The target is a DUF6455 domain-containing protein from Rhodobacterales: MGFFSKLDKHADLMGGMADRVGLDMAEKMVDESVANGYRAAIIRCATCREAGACAQWQAEHATAEHTPAYCRNAGWFEALVTK

The starting binder is an antibody Fv: VH: EVQLVESGGGLVQPGGSLRLSCAASGFTFKNSFMNWVRQAPGKGLEWVGEIHTVDNSVTTHYAESVKGRFTISRDDSKNSLYLQMNSLKTEDTAVYYCARWEDGGGYDGGEWTTKDPWGQGTTVTVSS VL: DIVMTQTPLSLSVTPGQPASISCKSSQSDLDDDIEILVNWVLQKPGQSPQRLIYENSNRDSGVPDRFSGSGSGTDFTLKISRVEAEDVGVYYCMQIKGDYTFGQGTKLEIK

Predicted structure:
Amino acid sequence: MGFFSKLDKHADLMGGMADRVGLDMAEKMVDESVANGYRAAIIRCATCREAGACAQWQAEHATAEHTPAYCRNAGWFEALVTK
Amino acid sequence: EVQLVESGGGLVQPGGSLRLSCAASGFTFKNSFMNWVRQAPGKGLEWVGEIHTVDNSVTTHYAESVKGRFTISRDDSKNSLYLQMNSLKTEDTAVYYCARWEDGGGYDGGEWTTKDPWGQGTTVTVSS
Amino acid sequence: DIVMTQTPLSLSVTPGQPASISCKSSQSDLDDDIEILVNWVLQKPGQSPQRLIYENSNRDSGVPDRFSGSGSGTDFTLKISRVEAEDVGVYYCMQIKGDYTFGQGTKLEIK
């Protein structure tokens, strides 16, 4: 019996990328507008063809000023960083 | 101002080849997600393929209808996207659009945009 | 492959009346736990396509608030609360899961 949704892997990748660029998603999620965008951000990761490159990039970068160029959440993260 | 301008369309015989170009301006073209979309006369839109960058290498994906016959490439130094079309069929007759698709907005040198520009299109006619 | 099915394919609307366009994605026997995001695109007569709605429900800049998108899972809807003459054209839904797929289009005309 599994309790993992099929979106759990991509939620982990999305959260890991947020951490690298300096976002605390638990802290940001108290803002209702951020919470409303969170599901779409996970879906962007779930439809991303670059999950392998993303995971490897995260393993190689503890912090970063910007996401990799292929990250479809780059704009959303940048908006959150500047709030 | 963000602009995409297609060129290189024309009349070509079945089995022939044609190379389309798309000139980009007004945004950071390097590493952008670029797409080709076509529209046959009187028909709807059909995605042709995409190109983007992973680890300094380009990655491409194609619709099944064109796979093996069409090749997307880019030259970031010229802000240009290309579509090489080989083994053309009459079914390839269409207006061809290039488009930049960056879902949820793209990063553009410190300013975010939600706009996904499309070019004006270039017409390809494959006919005897 | 995901197929996007639009209904209706043609719509004739009196100015000031509402319009609604449905878009349904096919469910393959593939990974059905992956939800999709849908964009809505308008092609006005003689023009290039332009995006109206991105990611199910977000209006692009400059798009009037009489346009709204909704839906999740496999069922998506574009609504126009009061149709105006400038709204004529062909509306496409477009999914963005892996390969990009357009619906067949819905032609909106003024009656």
């Amino acid at each position: 019996m599994g309790f993992f949704s099929k979106l759990d892997k991509h939620a982990d990748l999305m959260g890991g990328m947020a951490d690298r660029v300096g976002l605390d998603m638990a802290e940001k999620m108290v803002d209702e507008s951020v919470a409303n965008g969170y599901r779409a951000a996970i879906i962007r990761c779930a439809t991303c063809r670059e999950a392998g490159a993303c995971a490897q990039w995260q393993a190689e970068h503890a912090t970063a000023e910007h996401t990799p160029a292929y990250c479809r959440n780059a704009g959303w993260f940048e908006a959150l960083v500047t709030k | 101002e963000v602009q995409l301008v297609e060129s290189g369309g024309g009349l070509v015989q079945p089995g022939g080849s044609l190379r389309l170009s798309c000139a980009a301006s007004g945004f950071t073209f390097k590493n952008s997600f670029m797409n080709w979309v076509r529209q046959a006369p009187g028909k709807g839109l059909e995605w042709v393929g995409e190109i983007h960058t992973v680890d300094n290498s380009v990655t491409t994906h194609y619709a099944e209808s064109v796979k093996g016959r069409f090749t997307i490439s880019r030259d970031d130094s010229k802000n240009s996207l290309y579509l090489q079309m080989n083994s053309l069929k009459t079914e390839d007759t269409a207006v061809y659009y290039c488009a930049r698709w960056e879902d949820g907005g793209g990063y553009d040198g410190g300013e975010w945009t939600t706009k996904d520009p499309w070019g004006q299109g270039t017409t390809v006619t494959v006919s005897s | 492959d995901i197929v996007m099915t639009q209904t209706p394919l043609s719509l004739s609307v009196t100015p000031g009346q509402p319009a609604s366009i449905s878009c349904k994605s096919s469910q393959s026997d593939l990974d059905d736990d992956i939800e999709i995001l849908v964009n809505w695109v308008l092609q006005k007569p003689g023009q290039s396509p332009q995006r109206l709605i991105y990611e199910n429900s977000n209006r692009d800049s400059g798009v009037p608030d009489r346009f709204s998108g909704s839906g999740s899972g496999t069922d998506f809807t574009l609504k126009i609360s009061r149709v105006e003459a400038e709204d004529v054209g062909v509306y496409y839904c477009m999914q963005i899961k892996g390969d990009y797929t357009f619906g067949q289009g819905t032609k909106l005309e003024i009656k």

The site spans helices and loops of the target and is rich in arginine: Arg39, Arg44, Arg49 and Arg72 offer positive charge, while Ile43, Ala69 and Tyr70 offer surfaces for packing. Binder residues are labelled heavy or light, unlabelled residues belong to the target, and numbering is sequential along each chain. Nothing here is measured; every structure and outcome is a prediction.

## Variant 1

Tryptophan goes in place of heavy Glu50 and heavy Asp55 (CDR-H2), methionine in place of heavy Trp112 (CDR-H3), and phenylalanine in place of light Leu37 (CDR-L1). Against the start, our running best, this variant likely loses on binding.

No reliable pose emerges, so the new contacts are unknown. Heavy Glu50 forms salt bridges with Arg49 and Arg72, which tryptophan cannot do, and that is one plausible cost.

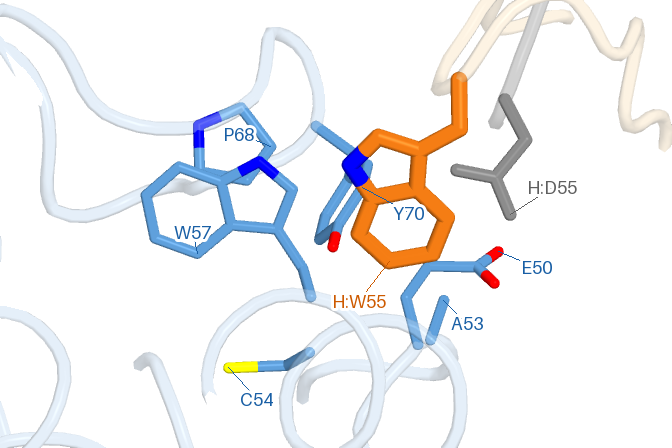
Tryptophan (orange) in place of heavy Asp55 (gray), overlaid on the earlier pose, with target Ala53, Cys54 and Trp57 (blue). Only one of the repeated predictions is pictured each time, with dashes for its possible hydrogen bonds; some don't hold up in repeat predictions, and the text doesn't count them.

## Variant 2

With tyrosine in place of heavy Glu50, leucine in place of heavy Val54 and heavy Gly105, and glutamate in place of light Asp31, the binder is predicted to bind less tightly.

Again the pose is uncertain. Of the original residues, only heavy Glu50 and heavy Val54 make steady contacts, so suspicion falls on CDR-H2.

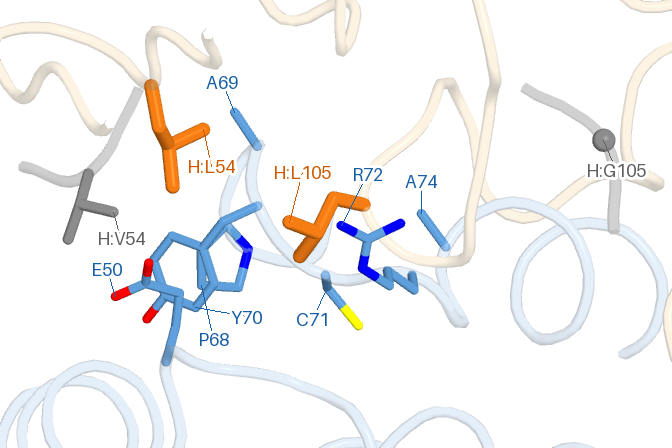
Leucine in place of heavy Val54 and heavy Gly105, overlaid on the earlier pose, with target Glu50, Tyr70 and Arg72.

## Variant 3

Tyrosine in place of heavy Phe33 (CDR-H1), with leucine in place of light Asp29 (CDR-L1), is expected to leave the binder about as able to bind.

The ring still rests against Tyr70 and Arg72, and adds a hydrogen bond to the Tyr70 backbone. However, the pose shifts and light Gly98 loses its backbone hydrogen bond to Arg49, perhaps cancelling the gain. Light position 29 makes no lasting contact either way. The start remains the running best.

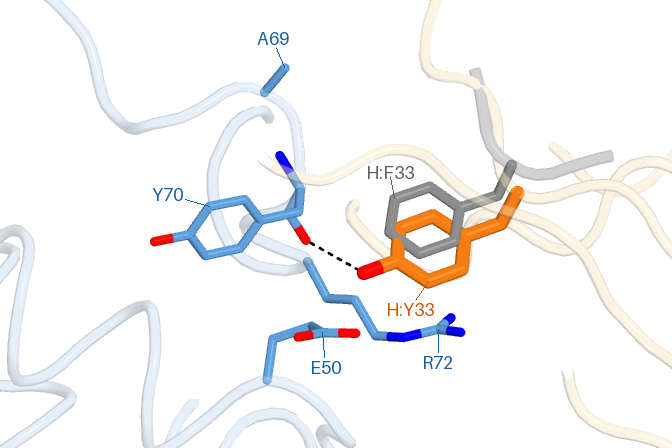
Tyrosine in place of heavy Phe33, with target Tyr70 and Arg72.

## Variant 4

In this model, tyrosine in place of heavy His52 (CDR-H2) appears to leave the binder far better at binding.

Both side chains hydrogen-bond to target Glu50, but tyrosine also packs against that residue and Tyr70. The larger ring probably fills space that histidine leaves open. The pose adjusts, bringing heavy Thr53 onto Ala69 and breaking the salt bridge between heavy Asp103 and Arg72. This variant becomes the running best.

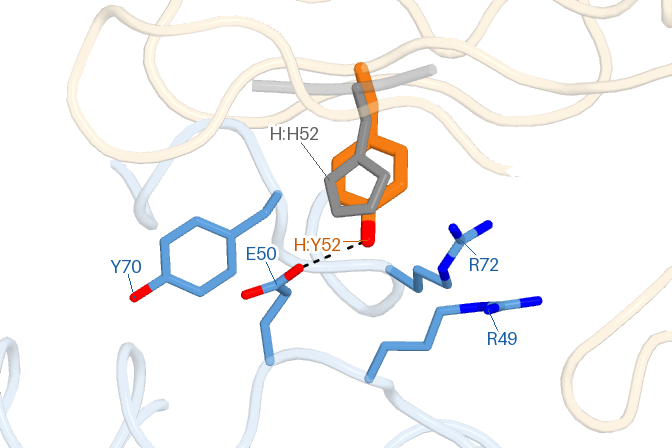
Tyrosine in place of heavy His52, with target Arg49, Glu50 and Tyr70.

## Variant 5

Phenylalanine in place of heavy Asn31 (CDR-H1), with isoleucine in place of light Leu37, is predicted to be strongly unfavorable for binding.

The two positions keep their respective partners, Ala69 and Ile43, although light Glu35 stops packing against Ile43. So small a change in contacts does not explain so large a loss.

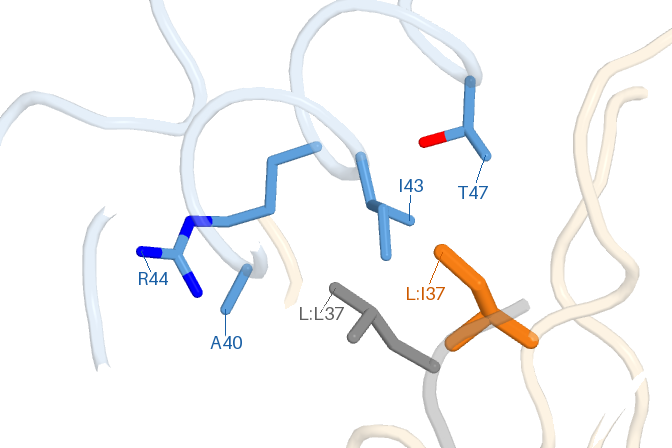
Isoleucine in place of light Leu37, with target Ala40 and Ile43.

## Variant 6

Serine goes in place of heavy Thr59, alanine in place of heavy Glu102, and glutamate in place of light Asp33 and light Asp99. Against the running best, this variant likely ties on binding, and it is not kept.

The longer light Glu33 reaches Phe3 and Lys6, but light position 99, in CDR-L3, loses its salt bridge to Arg49. In CDR-H3, heavy Asp103 takes over the Arg72 salt bridge from heavy Glu102. Gains and losses may balance.

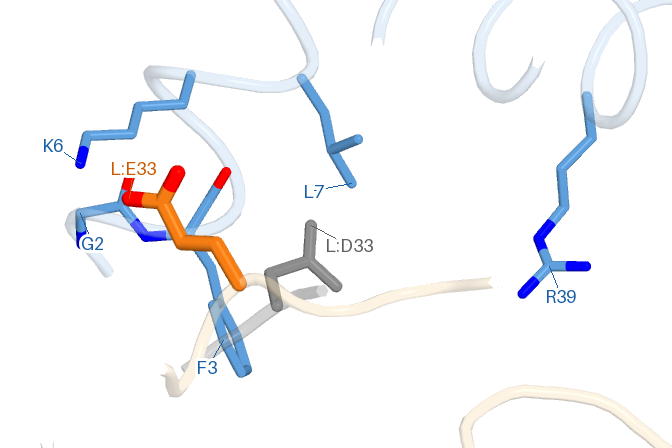
Glutamate in place of light Asp33, with target Phe3, Lys6 and Leu7.

## Variant 7

With phenylalanine in place of heavy Asp103 and heavy Trp112, isoleucine in place of heavy Gly106, and methionine in place of light Ile96, the modelled binder appears to bind more tightly.

In CDR-H3, heavy Phe103 lies against Arg72, heavy Phe112 meets Ala79, and heavy Tyr107 gains Glu78 and Thr82. This packing may outweigh the loss of both the heavy Gly106 backbone bond to Thr67 and the heavy Glu50 salt bridge to Arg72. No single replacement can be credited, and all four carry forward.

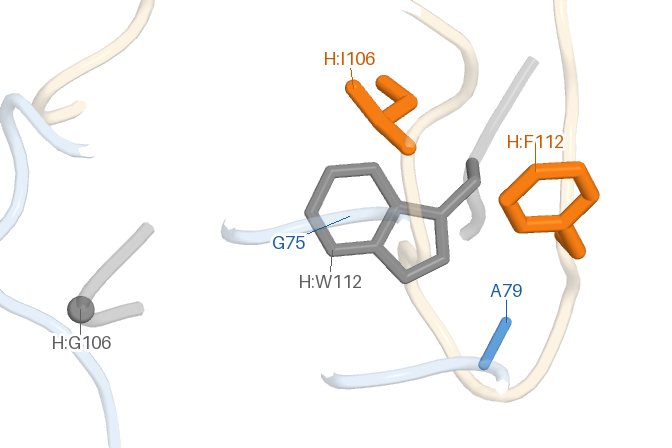
Phenylalanine in place of heavy Trp112 and isoleucine in place of heavy Gly106, with target Gly75 and Ala79 and the old binder overlaid on the new pose.

## Variant 8

Alanine in place of heavy Glu102, with leucine in place of light Ile36 (CDR-L1), is expected to leave the binder better able to bind.

Neither position makes much contact, before or after, so the effect is probably indirect. Heavy Gly104 and heavy Gly105 gain backbone-to-backbone hydrogen bonds with Arg72 and Gly75, suggesting a better seated CDR-H3, and heavy Tyr52 now reaches Arg49. Both replacements join the running best.

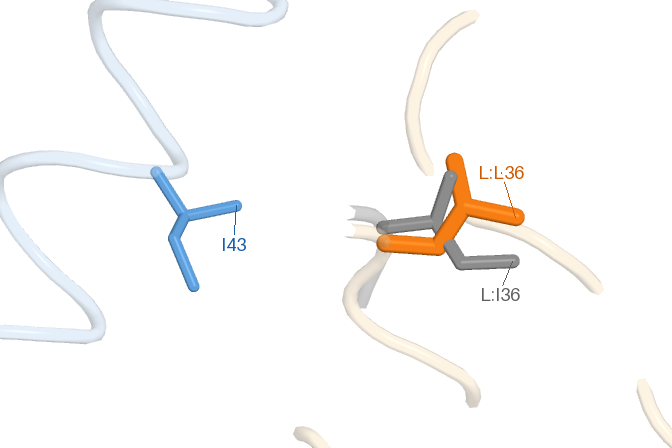
Leucine in place of light Ile36, with target Ile43.

## Variant 9

In this model, leucine in place of heavy Phe33 appears to leave the binder worse at binding.

Phenylalanine rests on Tyr70, whereas leucine finds no stable partner. Nearby, heavy Tyr52 lets go of Arg49 and heavy Thr53 of Ala69. Since tyrosine seems tolerated here in variant 3, the position probably needs the reach and flat face of a ring.

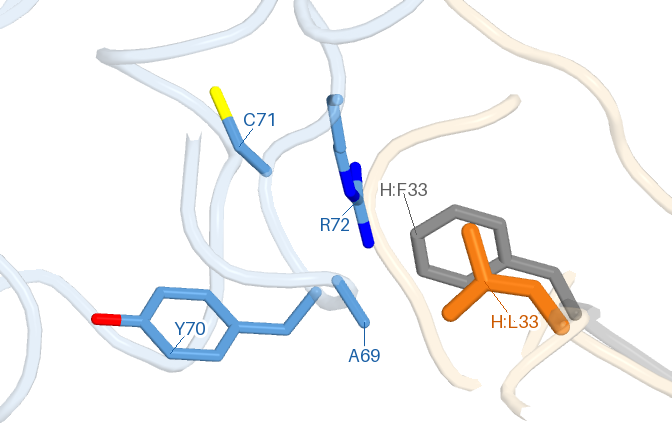
Leucine in place of heavy Phe33, with target Tyr70 and Arg72.

## Variant 10

Aspartate in place of heavy Phe103, restoring the starting residue, is computed to be unfavorable for binding.

Packing against Arg72 gives way to a salt bridge, and heavy Glu50 regains its own bridge to that arginine. Yet heavy Gly104 loses its backbone bond there. Charge pairs pay a price for shedding water, and a ring may suit this spot better while supporting the loop.

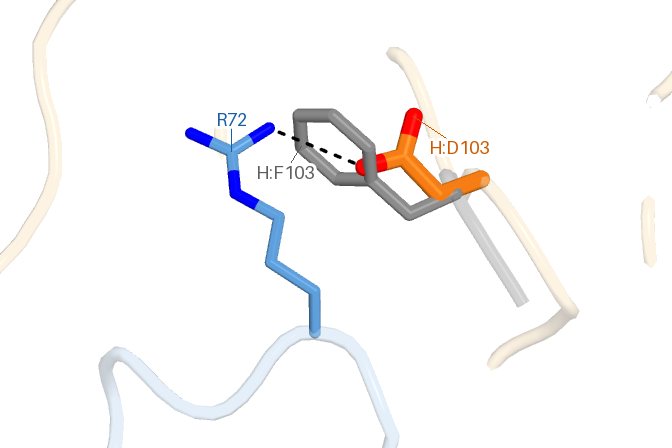
Aspartate in place of heavy Phe103, with target Arg72.

## Variant 11

Tyrosine goes in place of heavy Val54, lysine in place of heavy Gly105, phenylalanine in place of heavy Tyr107, and serine in place of light Asp33. Against the running best, this variant likely loses on binding.

CDR-H3 gives up its backbone bonds to Arg72 and Gly75. Heavy Phe107 keeps Glu78 but not Ala79 or Thr82, heavy Tyr54 trades target Glu50 for Ala53, and light Ser33 leaves Phe3. Any of these could contribute.

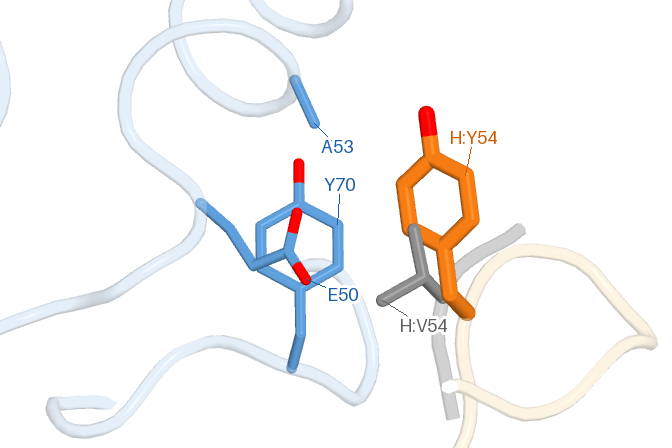
Tyrosine in place of heavy Val54, with target Glu50, Ala53 and Tyr70.

## Variant 12

With tryptophan in place of heavy Glu50 and threonine in place of heavy Tyr107, the binder is predicted to bind far less tightly.

The variant cannot be placed with confidence. It lacks both an acid that pairs with Arg49 and the ring that covers Glu78, Ala79 and Thr82, so two separate patches probably suffer.

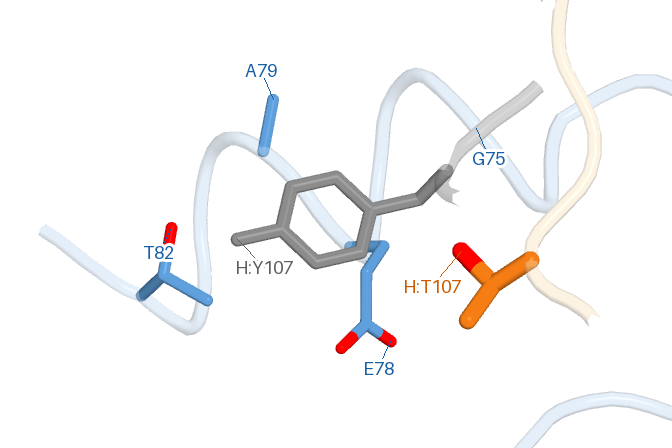
Threonine in place of heavy Tyr107, with target Glu78, Ala79 and Thr82.

## Variant 13

Serine in place of both heavy Glu50 and heavy Thr59 is expected to leave the binder less able to bind.

Heavy position 59 only grazes the target either way, while heavy Ser50 loses the Arg49 salt bridge. Serine is small, so crowding alone seems an unlikely explanation for the losses involving this position.

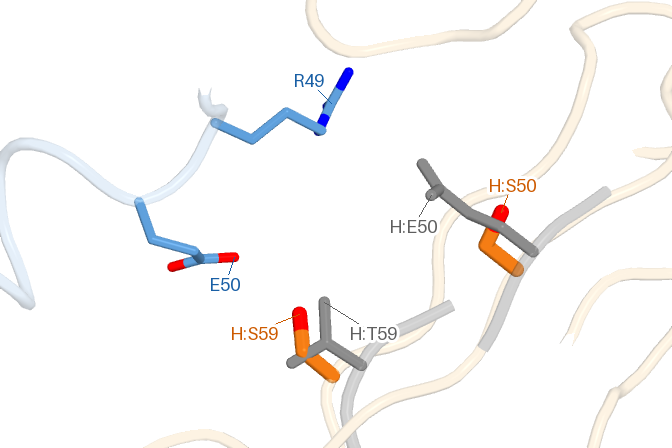
Serine in place of heavy Glu50 and heavy Thr59, with target Arg49 and Glu50.

## Variant 14

In this model, glutamine in place of heavy Glu50, with tryptophan in place of light Glu55 (CDR-L2), appears to leave the binder far worse at binding.

Their salt bridges to Arg49 and Arg44 disappear and the pose moves. Tryptophan does lie against Arg44 and Arg72, apparently without compensating. Glutamine has nearly the shape of glutamate but holds no contact, which suggests that charge matters.

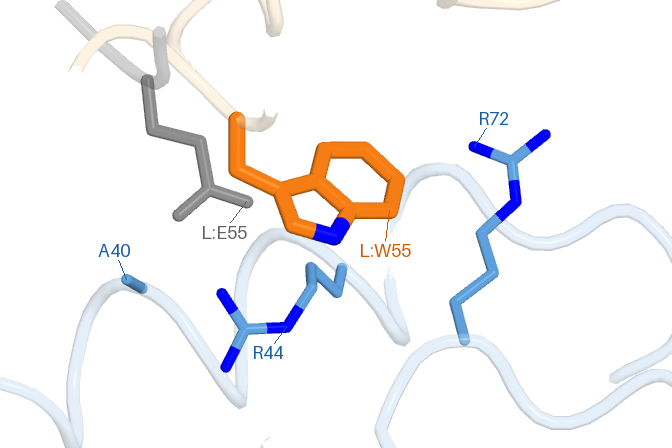
Tryptophan in place of light Glu55, with target Arg44 and Arg72.

## Variant 15

Glycine in place of heavy Tyr52, with tyrosine in place of light Lys97 (CDR-L3), is predicted to be strongly unfavorable for binding.

Glycine keeps none of the ring's contacts with target Arg49, Glu50 and Tyr70, and heavy Val54 loses its packing as the pose shifts. Light Tyr97 retains Thr47 but drops a backbone bond to Arg72. The loss fits variant 4, though both replacements may contribute.

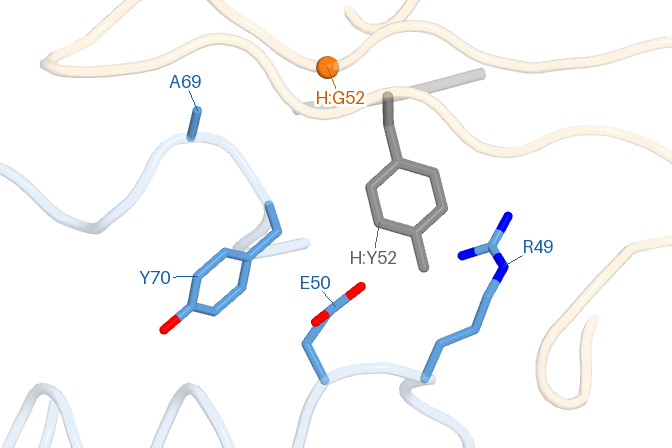
Glycine in place of heavy Tyr52, with target Arg49, Glu50 and Tyr70.

## The overall best and what the target wants

Variant 8 is the overall best, predicted to bind far better than the start: VH: EVQLVESGGGLVQPGGSLRLSCAASGFTFKNSFMNWVRQAPGKGLEWVGEIYTVDNSVTTHYAESVKGRFTISRDDSKNSLYLQMNSLKTEDTAVYYCARWAFGGIYDGGEFTTKDPWGQGTTVTVSS VL: DIVMTQTPLSLSVTPGQPASISCKSSQSDLDDDIELLVNWVLQKPGQSPQRLIYENSNRDSGVPDRFSGSGSGTDFTLKISRVEAEDVGVYYCMQMKGDYTFGQGTKLEIK

Its replacements are Tyr52, Ala102, Phe103, Ile106 and Phe112 in the heavy chain, and Leu36 and Met96 in the light chain.

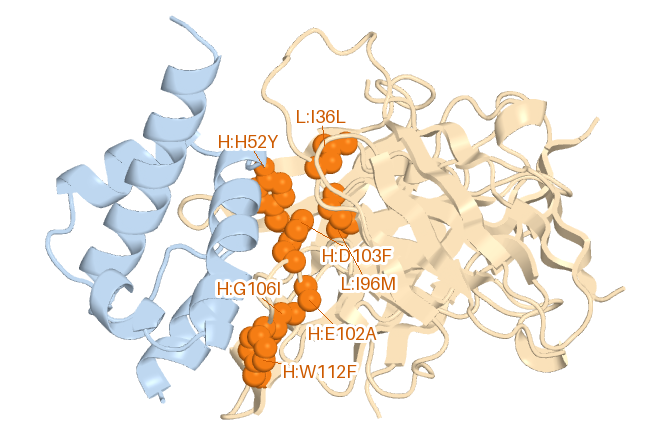
The final complex, with the target pale blue, the binder pale orange and the replaced side chains as orange spheres.

The predictions favor aromatic rings against the target's loops: tyrosine at heavy 52 for target Arg49, Glu50 and Tyr70, a ring at heavy 33 for Tyr70, and phenylalanine at heavy 103 for Arg72. Single replacements support all three.

With less certainty, they favor acids at heavy 50 and light 55, facing Arg49 and Arg44, tyrosine at heavy 107 along the helix from Glu78 to Thr82, and leucine at light 37 against Ile43. The modelled interface also draws on backbone bonds from heavy Gly104 and heavy Gly105, and on acids at light 31, 35 and 99 paired with Lys6, Arg39 and Arg49.

They argue against removing those rings or replacing heavy Glu50: every variant that changes it loses, although none changes it alone. Nor do they favor adding an acid beside every arginine, since at Arg72 a ring and backbone hydrogen bonds are predicted to serve better than salt bridges.